# Minibinder interface with a Fusobacterium filamentous hemagglutinin N-terminal domain-containing protein

Target sequence: PIVNVSTPNHRGISVNEFLEYNIGKEGQVLNNADNVGRSHLAGLIHANPNLAPNQAANLIVLQVNGSNRSQIEGYLEALSREKVDVILSNENGLYINNGGTINIKNFTTTTGKVSLKDGDIVGIDVEKGRIAIGPKGLDVSNANYVEFLSKTLELA

Starting binder sequence: SPRPAFISVTVANGDGVIPIELEIFNNDDDDDDDDDDYFILLRLFPSDGAPPPSFSDVTKALMEALERDFLLSRFRRRLRFFRRR

The site lies at the C-terminal end of the target sequence, roughly from V126 to A156. Binder strand 3 pairs with the backbone of target V146, F148 and S150, strand 4 runs along target L153 and L155, and helix 1 rests near target I133 and F148. The binder has 85 residues, so every higher number below belongs to the target.

All structures and binding effects described here come from computation, with none measured in the lab. Each variant is compared with the parent sequence, meaning the best design up to that point.

## Strands 3 and 4 and their flanking loops

R78L is predicted to be beneficial. In the loop before strand 4, binder R78 hydrogen-bonds to target T152 but also lies against K151, another positive residue. Leucine gives up these contacts and keeps the backbone hydrogen bond to L153. Nearby, binder Y38 gains a backbone hydrogen bond to K151 and I40 meets T152, while F39 leaves K151 and R80 leaves E154. Relief of charge repulsion is a plausible reason for the gain, and R78L enters the parent sequence.

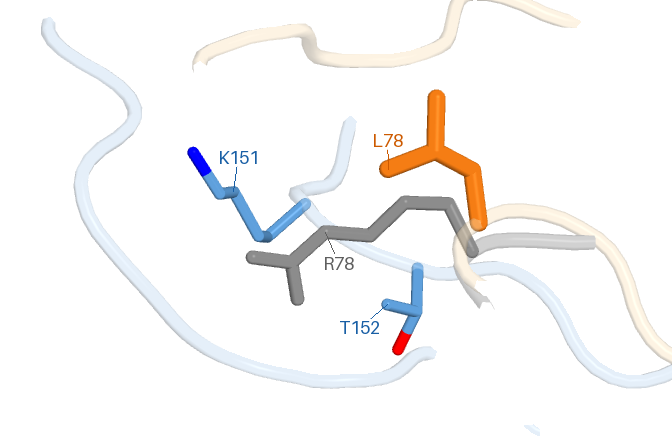
R78L beside target K151 and T152, with the old side chain in gray, the new one in orange and target residues in blue. In every panel, a dashed line is a polar contact in that particular model; a bond that most other predictions lack is treated as absent in the text.

With L41F/R80K, the modelled interaction gets weaker. On strand 3, phenylalanine at 41 covers target E147 and L149 just as leucine does. On strand 4, lysine at 80 keeps the backbone pairing with L153 and L155 and no longer sits close to the positive R130. These contacts do not explain the loss, and neither swap is kept.

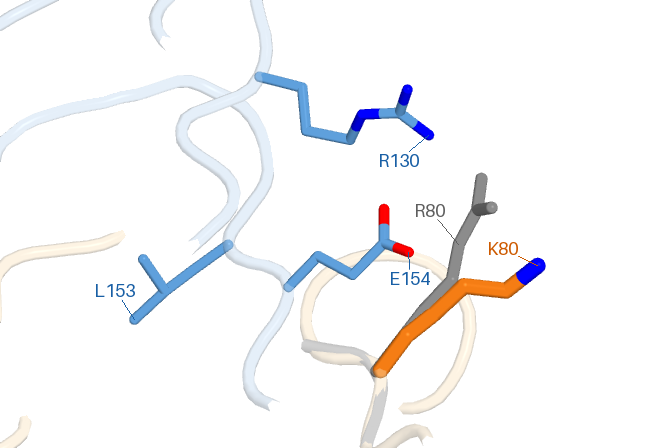
R80K with target R130, L153 and E154.

R43E/F82K is predicted to be strongly deleterious. In the parent sequence, R43 on strand 3 lies against target Y145 and forms a salt bridge with E147, while F82, just past strand 4, leans on E154. The variant cannot be placed reliably on the target, so its contacts are unknown. A glutamate facing E147 would turn attraction into repulsion, a likely problem, although the pair leaves the cause unresolved. Both swaps are dropped.

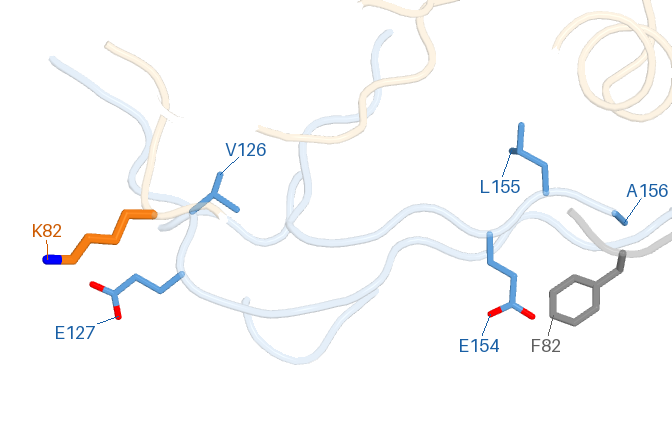
F82K, laid onto the parent's pose, near target V126, E127 and E154 to A156.

I40V is predicted to be neutral. The shorter side chain on strand 3 still reaches target L153 but loses T152, and the backbone hydrogen bond to S150 holds. Binder R80 also regains contact with E154. The extra carbon of isoleucine appears to matter little, and the parent sequence stays as it is.

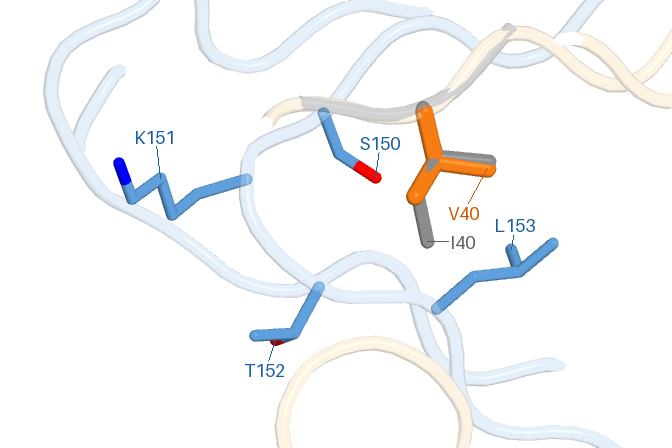
I40V with target S150, K151, T152 and L153.

F82P leaves the modelled interaction about the same and is not adopted. Proline, which has no amide hydrogen to donate, loses the backbone hydrogen bond to target L155 and touches A156 instead of E154. Binder R80 takes up contact with E154, which may help compensate.

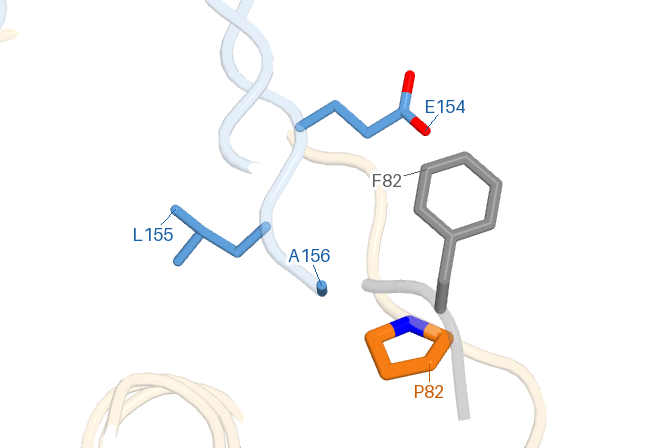
F82P beside target E154, L155 and A156.

For F39L, the predicted effect is neutral. This strand 3 residue stays against target V126 and trades L149 for K151. An aliphatic side chain seems to serve about as well as the ring, and the parent sequence retains F39.

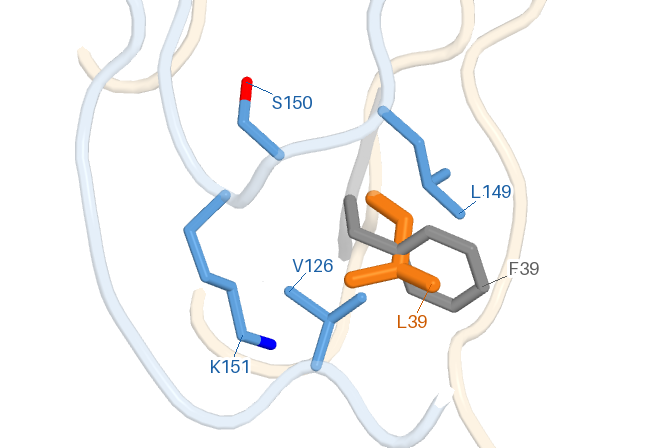
F39L among target V126, L149, S150 and K151.

I40T/F82R makes no appreciable difference to the modelled interaction. Threonine at 40 exchanges packing against target T152 and L153 for additional hydrogen bonding to S150. Arginine at 82 keeps the backbone bond to L155 and adds a salt bridge to E154. Polar groups must shed water to pair up, which may be why the new bonds bring no net gain, though the swaps could also offset each other. The pair is set aside.

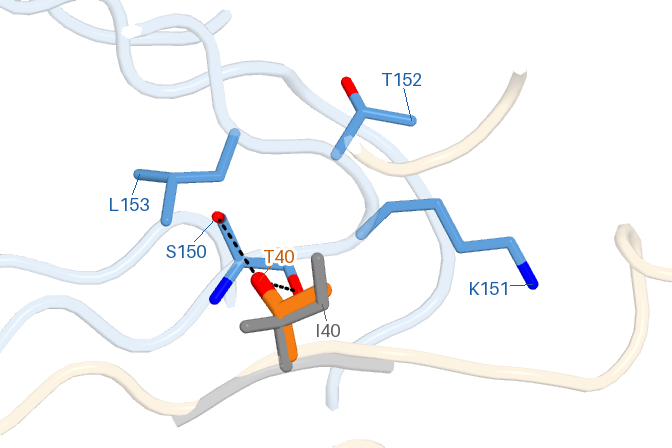
I40T alongside target S150 to L153.

## Helix 1 and the surface around target F148

With F55W/F82R, the modelled interaction gets stronger. On helix 1, tryptophan at 55 meets the same target residues as phenylalanine: I133, G137 and F148. R82 keeps its backbone hydrogen bond to L155 but forms no salt bridge in this model, and contact with E154 passes to binder R80. The larger indole ring may cover the hydrophobic patch more fully, but neither swap is tested alone. Both join the parent sequence.

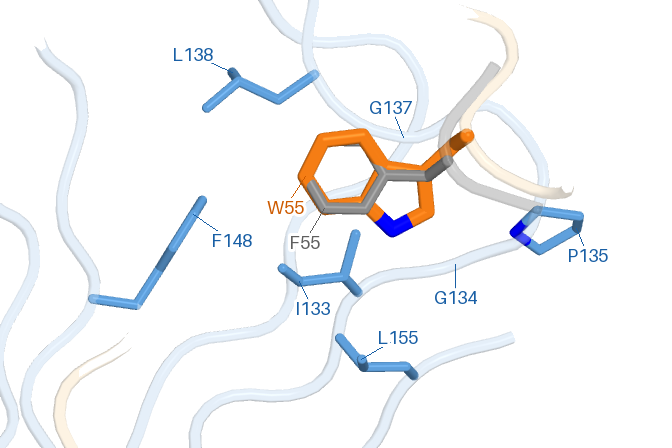
F55W with surrounding target residues, including I133, G137, F148 and L155.

L42F/L78V is predicted to be neutral. Phenylalanine at 42 on strand 3 keeps target F148 and L153 and extends to L155, while valine at 78 adds contact with T152. Binder R80 loses its contact with E154. The added packing yields no overall benefit, so both leucines stay.

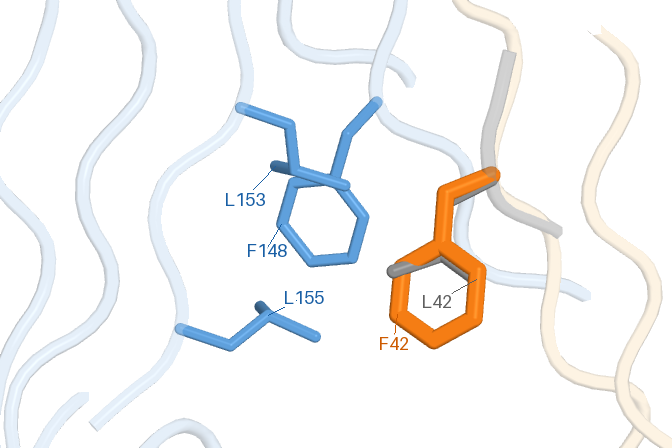
L42F facing target F148, L153 and L155.

W55V weakens the modelled interaction. Valine no longer reaches target I133, G137 or F148 and touches A156 instead. The losses spread to its neighbours: binder P52 parts from S141, P53 from V140, and T59 stops packing against A156. A large side chain at 55 thus appears to seat both the helix and the loop before it, and W55 remains.

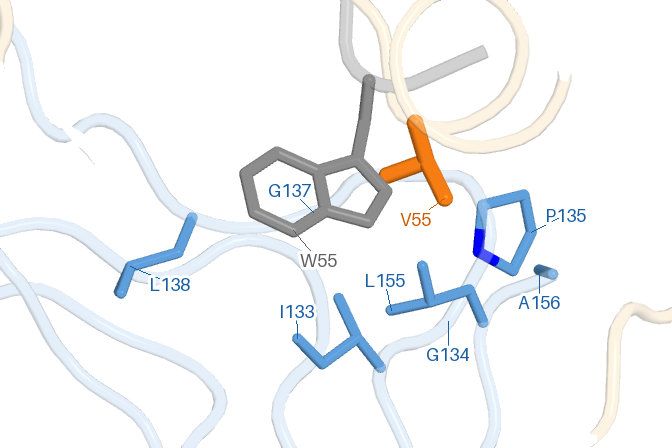
W55V with nearby target residues, including I133, G137, L155 and A156.

## The acidic loop and the start of strand 3

D35P/I40V is predicted to be beneficial. Position 35, in the binder's aspartate-rich loop, has no persistent target contact as either residue. V40 keeps the backbone bond to S150 and, in this model, touches T152 and L153 as isoleucine does, so the contacts offer no explanation. Since I40V alone is neutral in an earlier parent, proline may help by stiffening the loop or trimming its charge, but that remains an inference. Both swaps are carried forward.

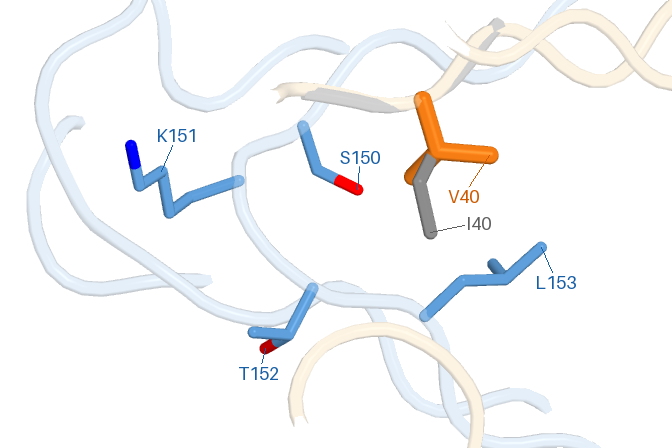
I40V next to target S150, K151, T152 and L153.

After N27R, the modelled interaction is essentially unchanged. This loop residue keeps its hydrogen bond to the backbone of target V126 and gains a salt bridge to D125, and binder R84 comes to touch P135. Meanwhile, the salt bridge between binder D37 and target K151 disappears. The gains and the loss may cancel, and the parent sequence keeps N27.

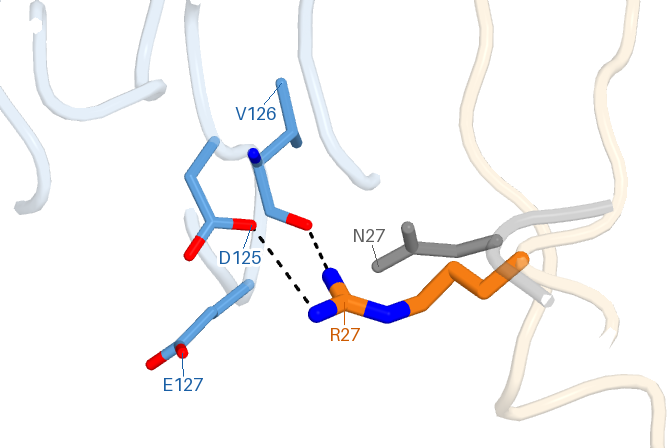
N27R near target D125, V126 and E127.

## Strands, helix and loops around the target's C-terminal segment

R80Y/R82W is predicted to be deleterious. Tyrosine at 80 replaces a positive charge near target R130 with a hydrogen bond to it, and rests against R130, T152 and E154. Tryptophan at 82 touches P135, L155 and A156, but gives up the salt bridge that R82 makes with E154 in the current parent sequence. Backbone pairing survives, although binder V40 loses T152.

The missing salt bridge is at most a partial explanation, because gaining it in I40T/F82R brings no net benefit. Large rings at both positions may suit this charged edge poorly, but their separate effects are unknown. Both arginines stay.

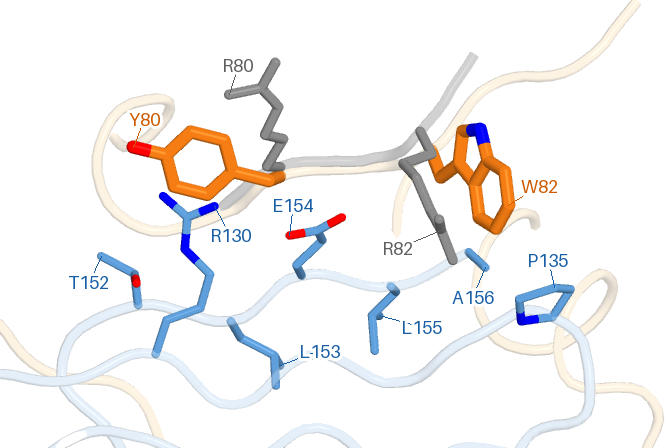
R80Y and R82W with target R130, P135 and T152 to A156.

With A50L/L62R, the modelled interaction gets much weaker. In the parent sequence, loop residue A50 only grazes target S141, and L62 on helix 1 makes marginal contact with L155. No dependable bound arrangement emerges for the variant. A charge at 62 might disturb the binder's own hydrophobic packing, or leucine at 50 might crowd its loop, but such slight contacts cannot settle the cause. Neither swap is retained.

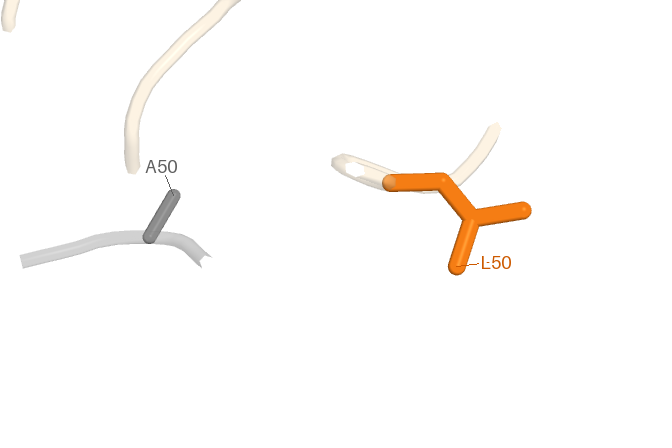
A50L, laid onto the parent's pose, with no target residue close enough to draw.

The prediction for V40A/L79I is neutral. Alanine at 40 loses target T152 but preserves the backbone bond to S150 and the contact with L153. On strand 4, isoleucine at 79 sits against L153 as leucine does. This fits the view that position 40 contributes mainly through its backbone. The parent sequence is unchanged.

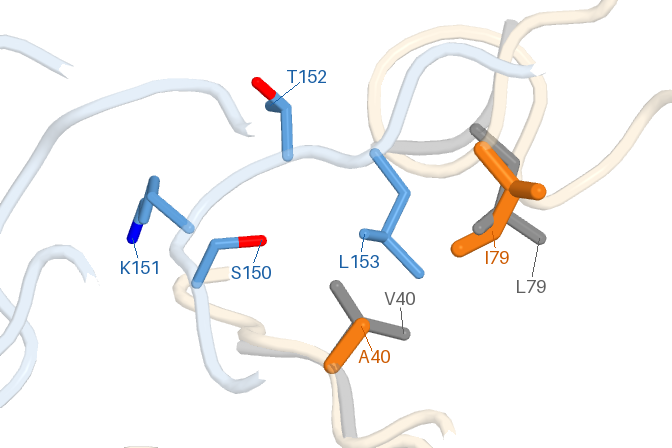
V40A and L79I around target S150 to L153.

D28K leaves predicted binding about where it is and is not adopted. Neither aspartate nor lysine at this position in the acidic loop makes a lasting target contact. Binder D37 loses its salt bridge to target K151 at no evident cost, suggesting that this bridge contributes little.

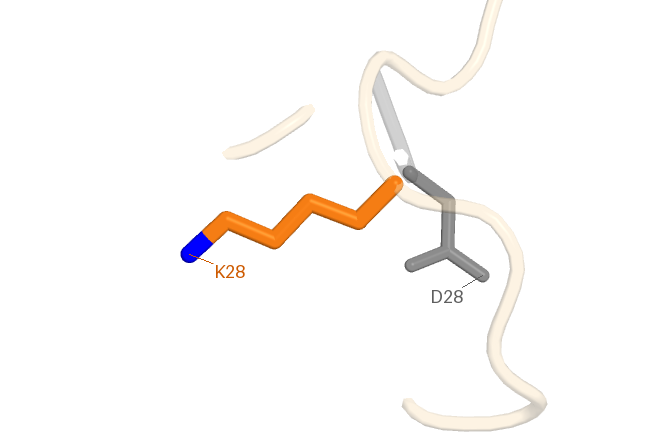
D28K, with no target residue near enough to be shown.

## The whole interface

The best design carries D35P/I40V/F55W/R78L/F82R. Its modelled interaction is much stronger than that of the starting binder, and its interface is predicted with confidence.

Final binder sequence: SPRPAFISVTVANGDGVIPIELEIFNNDDDDDDDPDDYFVLLRLFPSDGAPPPSWSDVTKALMEALERDFLLSRFRRLLRFRRRR

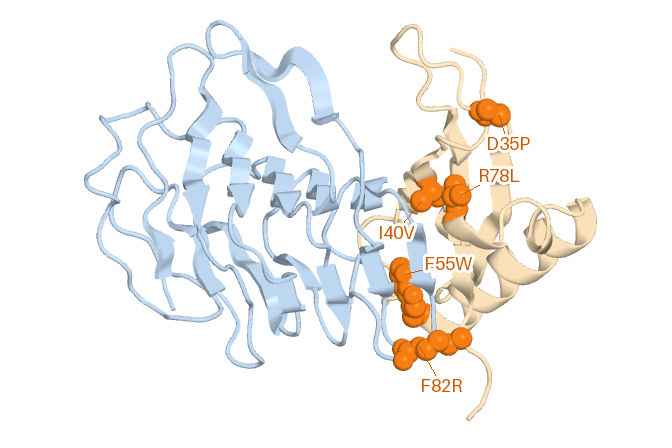
The final complex, with the target in pale blue, the binder in pale orange and side chains that differ from the start as orange spheres.

The predictions favor a binder that pairs its backbone with both target segments: binder 40, 42 and 44 with S150, F148 and V146, and binder 78, 80 and 82 with L153 and L155. Hydrophobic side chains at 42, 44, 79 and 81 cover target F148, L153 and L155. Position 55 does best with a large aromatic against I133, G137 and F148, and position 78 with an uncharged aliphatic residue near K151. Arginine at 43, opposite E147, appears worth keeping. Positions 39 and 40 accept smaller side chains, and extra salt bridges at the rim show no clear predicted benefit.

The predictions disfavor a small residue at 55 and arginine at 78. On the less certain evidence of paired swaps, they also argue against R43E/F82K and A50L/L62R above all, and against the added aromatic bulk in L41F/R80K and R80Y/R82W.